Engineer: The starting design is an 88-residue minibinder against a NifU family protein from a Candidatus Bathyarchaeota archaeon.

Target sequence: MLKEKVMDVLNAIKPFLEAYGNGYSEVNVDLDGNVRIKLKNSCLICKHLITQLLREKVPEVKEVAVS

Starting binder: MILEGLEEAIEILEKMPEADEKELRKAIKVLEKLKSQYADLDPEKAKTVDEMVAMLKVFIKSKQSNEFFNAVKRVILQDLKQYAKEEQ

Structure prediction before any mutation:
Amino acid sequence: MLKEKVMDVLNAIKPFLEAYGNGYSEVNVDLDGNVRIKLKNSCLICKHLITQLLREKVPEVKEVAVS
Amino acid sequence: MILEGLEEAIEILEKMPEADEKELRKAIKVLEKLKSQYADLDPEKAKTVDEMVAMLKVFIKSKQSNEFFNAVKRVILQDLKQYAKEEQ
Repeated sequence: MLKEKVMDVLNAIKPFLEAYGNGYSEVNVDLDGNVRIKLKNSCLICKHLITQLLREKVPEVKEVAVS
Repeated sequence: MILEGLEEAIEILEKMPEADEKELRKAIKVLEKLKSQYADLDPEKAKTVDEMVAMLKVFIKSKQSNEFFNAVKRVILQDLKQYAKEEQ
């Protein structure tokens, strides 16, 4: 399932977020393949990493929004 | 104003095909100096550099795949190279 693939990627990234006291406050994956992720704190490099890895590992995603 | 360490950090990371603790610690030292220089000039860049340092430290503390290391390295290099372009 799409959400399961997305969560696998997000879980791999999680230790890197936690190293700076961050984490996910919201993860939404809809049936159309749009992914919306909110971080506990703004983090530009985190946004870039999440977006890049999701597109590489889960090519089925359509929109990826990280905030 | 001279941004010491920016090009050095890029060079160290570009020449590191897999996570190496000695080279990672070297890159981190350079990035911490860069963070200090940005603290007054561009606090948002200083914050981003500090986040880069935290990410690199994960590779010293834990075993990760080489694929994942190179993904993180690419993102860090992309941002550092953008900073270098902006400083020209």

How does it sit?

Analyst: Every structure and binding effect here is computed, not measured. Binder helices 3 and 4 cover a largely hydrophobic patch. The binder's Met55, Phe68 and Val72 meet target Phe16 and its neighbours, while Glu51 lies against target Tyr20, Cys43 and Ile45. At the rim, binder Glu67 and Arg74 form salt bridges with target Lys57 and Glu56. Each variant is built on, and compared with, the best design so far, the parent sequence.

Engineer: Before I order p.Glu51Leu, does it hurt binding?

Analyst: Yes, predicted binding suffers badly. Leucine removes the charge beside target Tyr20, Cys43 and Ile45, and the variant cannot be placed reliably on the target. Its contacts are therefore unknown, though hydrophobicity alone seems a poor fit here.

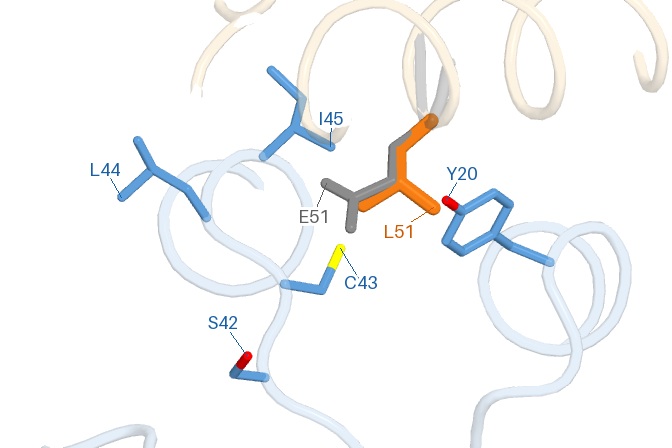
The p.Glu51Leu variant overlaid on the earlier pose near target Tyr20, Cys43 and Ile45, with the old side chain gray, the new one orange and target residues blue. In every panel, a dashed line is a polar contact in that particular model; only those that persist from model to model count as bonds in the text.

Engineer: Does p.Ala54Arg with p.Gln64Met lose or gain affinity?

Analyst: It gains predicted affinity and becomes the parent sequence. In helix 3, Arg54 lies against target Tyr20, as alanine did, while Met64 in the loop offers target Phe16 a greasier partner. Binder Asp50 lets go of Tyr20, and Glu51 gains hydrogen bonds to the backbone of target Leu44 and Ile45. Neither change can be credited alone.

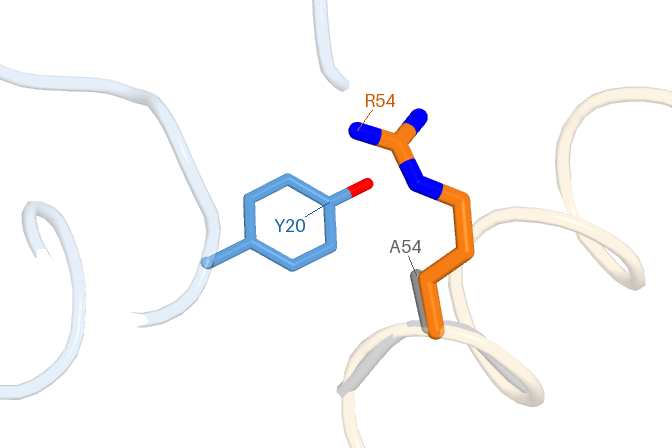
The p.Ala54Arg change beside target Tyr20, with the old binder overlaid on the new pose.

Engineer: Should I expect p.Val75Thr to leave binding intact or alter it?

Analyst: Expect it to alter binding for the better. Threonine keeps valine's shape and its helix 4 contacts with target His48 and Leu49, reaches Ile45, and hydrogen-bonds to Gln52. A small polar group probably suits this partly polar site. Thr75 carries forward.

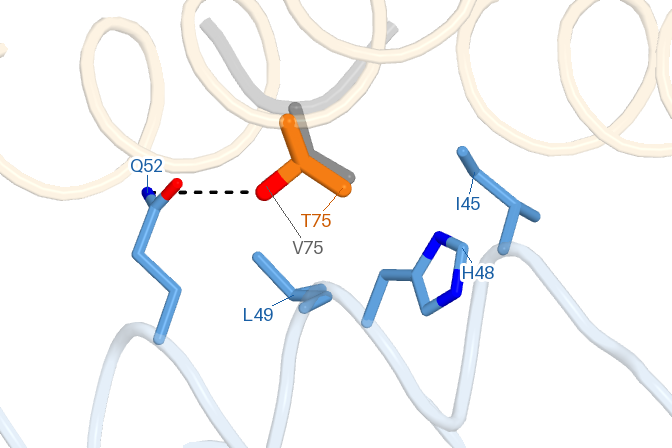
The p.Val75Thr change among target Ile45, His48, Leu49 and Gln52.

Engineer: Imagine the parent sequence with p.Glu51His and p.Glu67Pro. How would affinity compare?

Analyst: Predicted affinity is far lower. His51 stays near target Cys43 and Ile45 but lacks glutamate's hydrogen bonds to the target backbone. Pro67 gives up the salt bridge to target Lys57 and may also disturb helix 4.

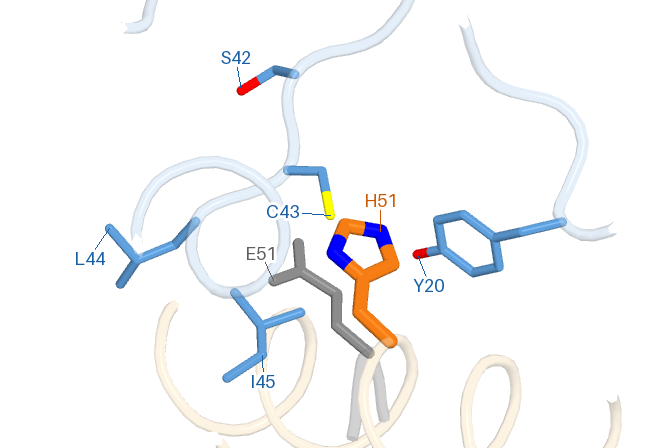
The p.Glu51His change near target Tyr20, Cys43, Leu44 and Ile45.

Engineer: True or false: p.Arg54Trp with p.Arg74Asp binds less tightly than the parent sequence.

Analyst: True, as modelled. Trp54 still meets target Tyr20, but Asp74 only grazes target Gln52, and the salt bridge with Glu56 disappears. Putting an acid near that acidic residue is a plausible cost, though tryptophan may contribute.

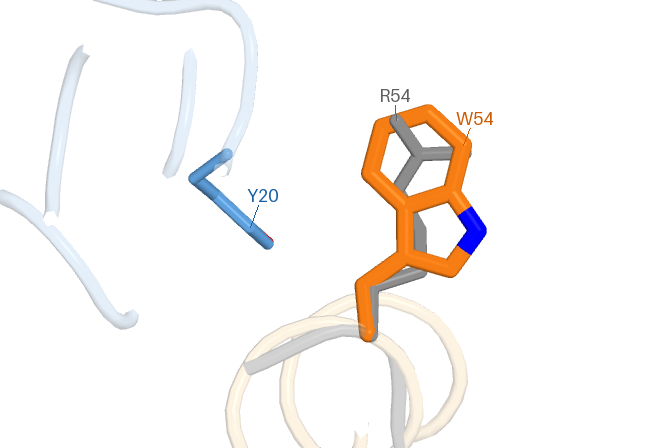
The p.Arg54Trp change beside target Tyr20.

Engineer: Categorise p.Glu51Gln with p.Phe68Met: enhancing, reducing or neutral?

Analyst: Affinity-reducing, by prediction. Glutamine resembles glutamate in shape, yet the hydrogen bonds to the target backbone vanish, suggesting that the charge matters. In helix 4, Met68 keeps target Phe16 and Leu53 and picks up Ala12, but loses Ile13 and Leu49.

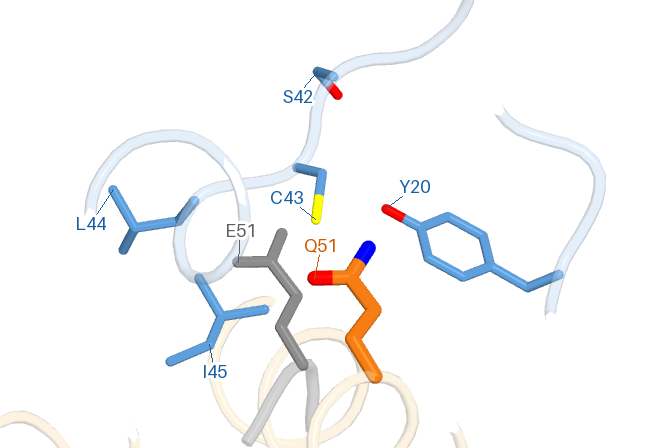
The p.Glu51Gln change near target Tyr20, Cys43, Leu44 and Ile45.

Engineer: Would ordering p.Lys47Leu cost me binding?

Analyst: Yes, the predicted loss is large. Lys47 in helix 3 only brushes target Ser42, and leucine makes no lasting contact. So small a difference in contacts does not explain the drop.

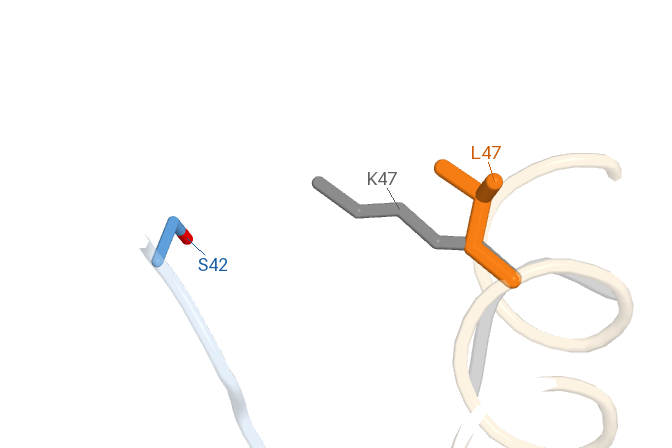
The p.Lys47Leu change near target Ser42.

Engineer: Is affinity lost or gained with p.Arg54Glu?

Analyst: Lost, the predictions say. Both side chains rest against target Tyr20, so the contacts leave the reason open. Arginine's flat, positive tip may suit the aromatic ring better than a carboxylate does.

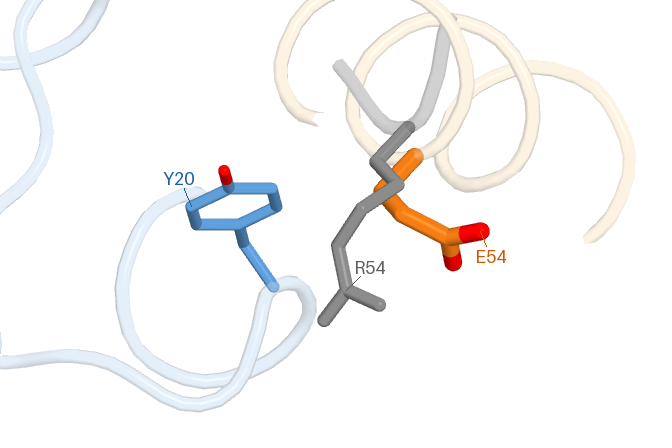
The p.Arg54Glu change beside target Tyr20.

Engineer: Should p.Ile76Ser with p.Asp79Gly leave binding as it is?

Analyst: No, expect it to weaken. Both helix 4 residues originally touch target Ile45, and Asp79 also hydrogen-bonds to target His48. The smaller replacements hold neither residue, probably leaving this end of the interface less supported.

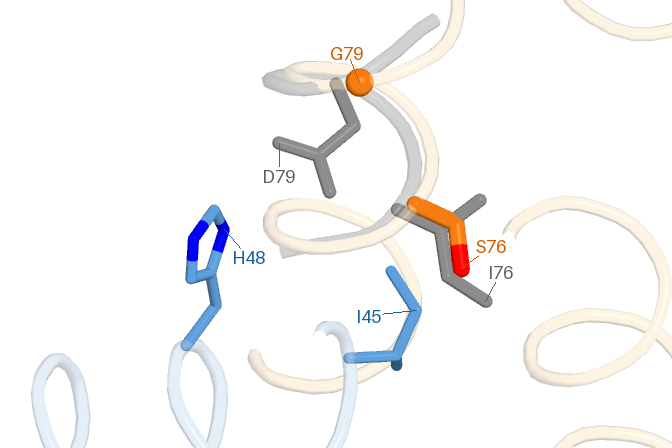
The p.Asp79Gly and p.Ile76Ser changes near target Ile45 and His48.

Engineer: Suppose the only differences are p.Thr48Ile and p.Ser62Gly. Where does affinity land?

Analyst: Lower, by computation. In helix 3, Ile48 settles against target Leu44 and Ile45, where threonine only skimmed Leu44. Gly62 loses serine's faint contact with target Phe16 and may loosen the binder's loop. The added packing does not yield a net gain.

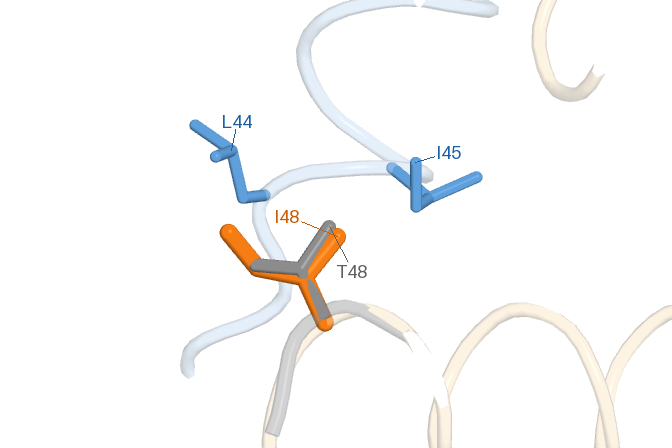
The p.Thr48Ile change beside target Leu44 and Ile45.

Engineer: True or false: p.Met55Gly with p.Val58Phe weakens binding.

Analyst: True, and heavily so in the prediction. Met55 spans target Phe16, Tyr20, Ile45, Cys46 and Leu49, whereas glycine offers only a backbone hydrogen bond to Tyr20. Phe58 reaches target Pro15 but leaves Tyr20. The pair probably hollows out the interface's centre, and glycine may destabilise helix 3.

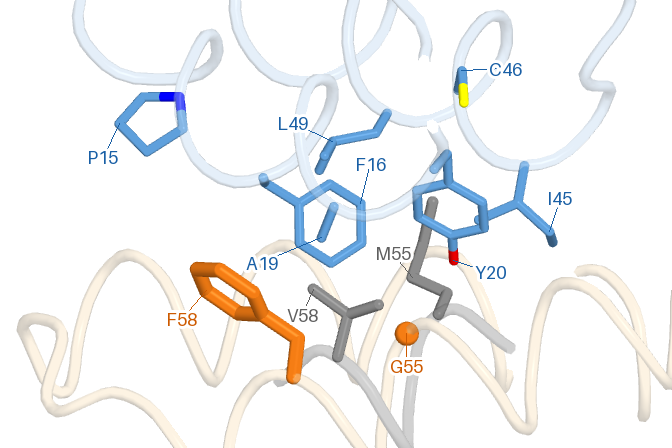
The p.Met55Gly and p.Val58Phe changes among target Pro15, Phe16, Ala19, Tyr20, Ile45, Cys46 and Leu49.

Engineer: Which category fits p.Val58Ser with p.Asp79Leu?

Analyst: Strongly affinity-reducing, as computed. Ser58 trades valine's hydrophobic contact with target Phe16, Ala19 and Tyr20 for a hydrogen bond to Tyr20. Leu79 touches target His48 but cannot hydrogen-bond to it. Binder Glu51 also loses its bonds to the target backbone, so the damage seems to spread.

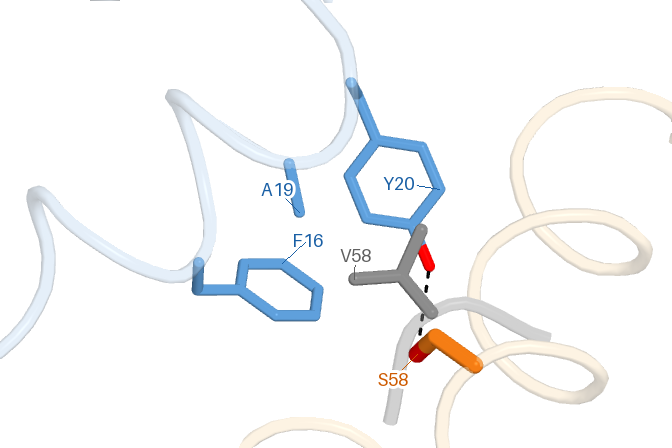
The p.Val58Ser change near target Phe16, Ala19 and Tyr20.

Engineer: Before p.Ala71Leu with p.Thr75Glu goes on the order sheet, does it harm binding?

Analyst: Yes, a steep loss is predicted. Leu71 still meets target Leu53, but both positions lose their hydrogen bonds to target Gln52, and binder Asp79 loses its bond to target His48. The larger side chains may crowd helix 4 against the target.

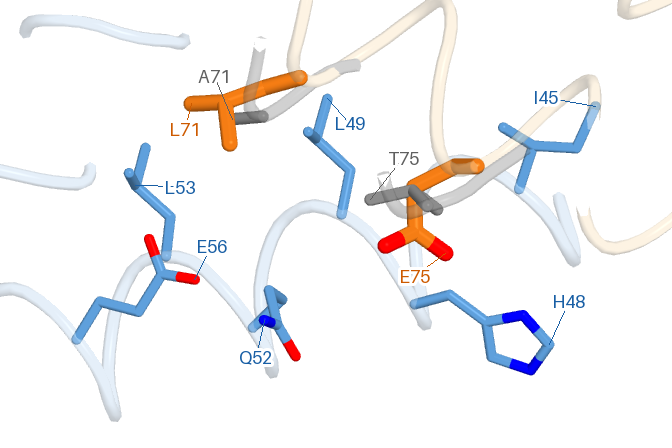
The p.Thr75Glu and p.Ala71Leu changes near target His48, Leu49, Gln52 and Leu53.

Engineer: Does affinity rise or fall with p.Ser62Gln and p.Ala71Asp?

Analyst: Predicted affinity rises, making this the parent sequence. Gln62 grazes target Ala19 instead of Phe16. Asp71 keeps alanine's contact with target Leu53 and its backbone hydrogen bond to Gln52, while placing a negative charge near target Glu56, normally a drawback. These contacts do not account for the gain.

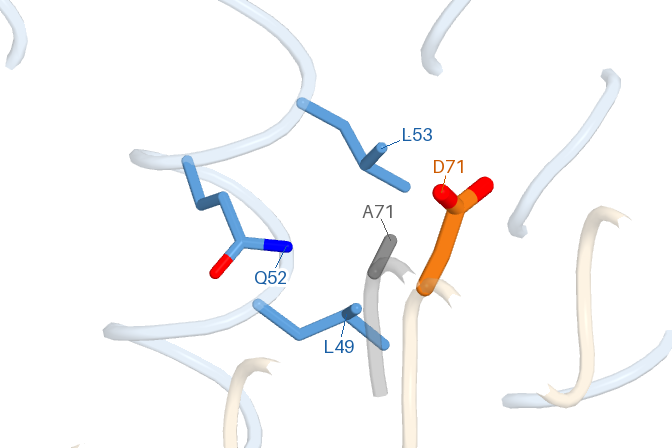
The p.Ala71Asp change near target Leu49, Gln52 and Leu53.

Engineer: Will p.Met55Gln with p.Asp79Tyr preserve binding or shift it?

Analyst: Expect a shift for the worse. Gln55 hydrogen-bonds to target Tyr20 but abandons Ile45 and Cys46, perhaps being too polar for that patch. Tyr79 keeps a hydrogen bond to target His48 and adds contact with Leu44, while binder Asp71 and Thr75 lose their bonds to target Gln52.

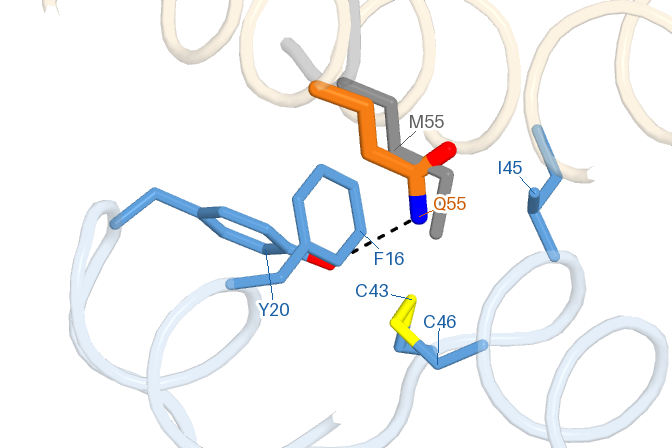
The p.Met55Gln change among target Phe16, Tyr20, Ile45 and Cys46.

Engineer: Picture a version with p.Arg54Ile and p.Phe59Tyr. How does it compare?

Analyst: Its modelled affinity is much lower. Ile54 stays against target Tyr20, but Tyr59 in helix 3 loses phenylalanine's contact with target Phe16. The binder shifts, and Glu51 loses its bond to the backbone of target Leu44. The added hydroxyl may fit poorly, though Arg54 is gone too.

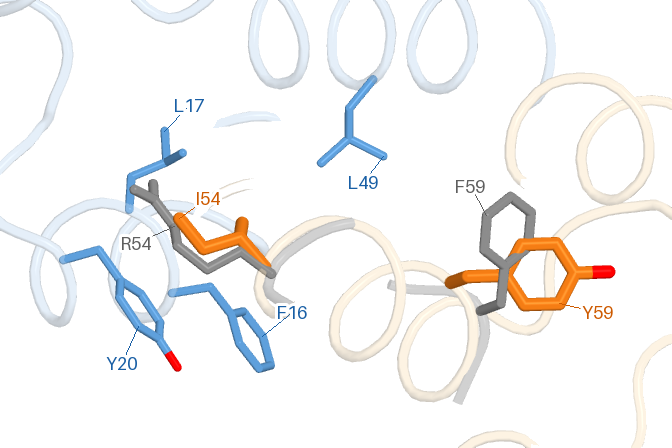
The p.Arg54Ile and p.Phe59Tyr changes near target Phe16 and Tyr20, with the old binder overlaid on the new pose.

Engineer: True or false: p.Met55Thr with p.Thr75Val loosens binding.

Analyst: True, according to the prediction. Of methionine's target partners, the shorter Thr55 retains only Phe16. Val75 still touches target His48 and Leu49 but cannot hydrogen-bond to Gln52, consistent with the earlier preference for threonine.

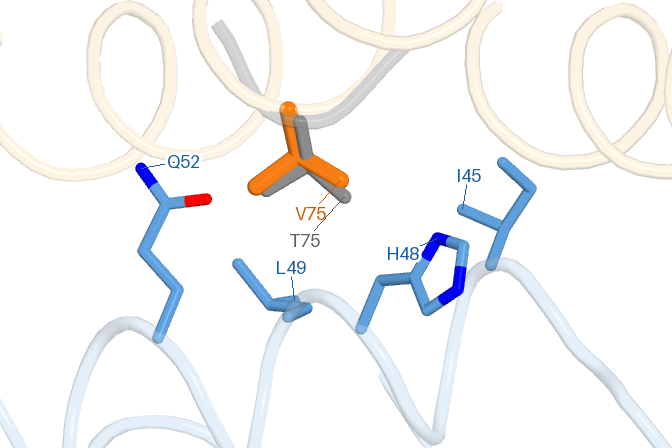
The p.Thr75Val change among target Ile45, His48, Leu49 and Gln52.

Engineer: How would you classify p.Glu51Trp with p.Asp79Leu?

Analyst: As affinity-reducing in the model. Trp51 spreads onto target Tyr20, Asn22 and Asn41 but forfeits the hydrogen bonds to the target backbone, and Leu79 forfeits the one to target His48. Broader contact apparently cannot replace these polar links.

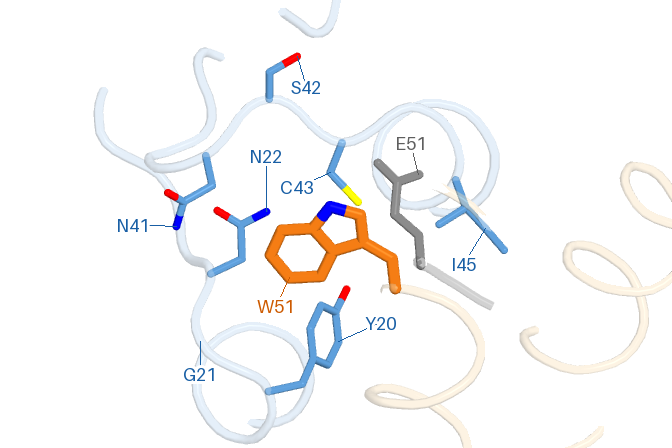
The p.Glu51Trp change near target Tyr20, Asn22, Asn41, Cys43 and Ile45.

Engineer: Which design comes out best overall?

Analyst: The one carrying p.Ala54Arg, p.Ser62Gln, p.Gln64Met, p.Ala71Asp and p.Val75Thr. It is predicted to bind far better than the start, with a confidently modelled interface.

Final binder: MILEGLEEAIEILEKMPEADEKELRKAIKVLEKLKSQYADLDPEKAKTVDEMVRMLKVFIKQKMSNEFFNDVKRTILQDLKQYAKEEQ

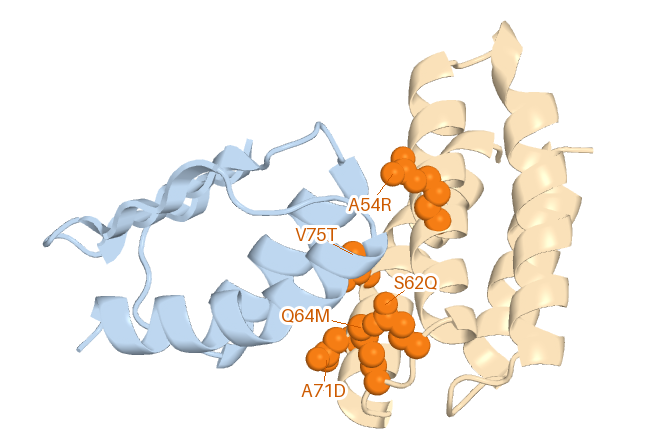
The whole final complex, with the target pale blue, the binder pale orange and side chains that differ from the start as orange spheres.

Engineer: What does this target want from a binder?

Analyst: The predictions favor a hydrophobic centre over target Phe16, Tyr20, Ile45 and Leu49, supplied by the binder's long Met55, compact Val58 and aromatic Phe59 and Phe68, with Met64 and Val72 alongside.

Around it they favor specific polar partners. Binder Glu51 bonds to the backbone of target Leu44 and Ile45, and every variant replacing it fares worse. Single changes support Lys47 near target Ser42, Arg54 against target Tyr20, and the small hydroxyl-bearing Thr75 beside target Gln52. Binder Asp79, Glu67 and Arg74 complement target His48, Lys57 and Glu56, though the evidence for them, as for the centre, comes from paired changes.

The predictions argue against shrinking the central side chains or making them polar, reversing the charge at binder positions 54 or 74, and trading the rim's hydrogen bonds for hydrophobic bulk.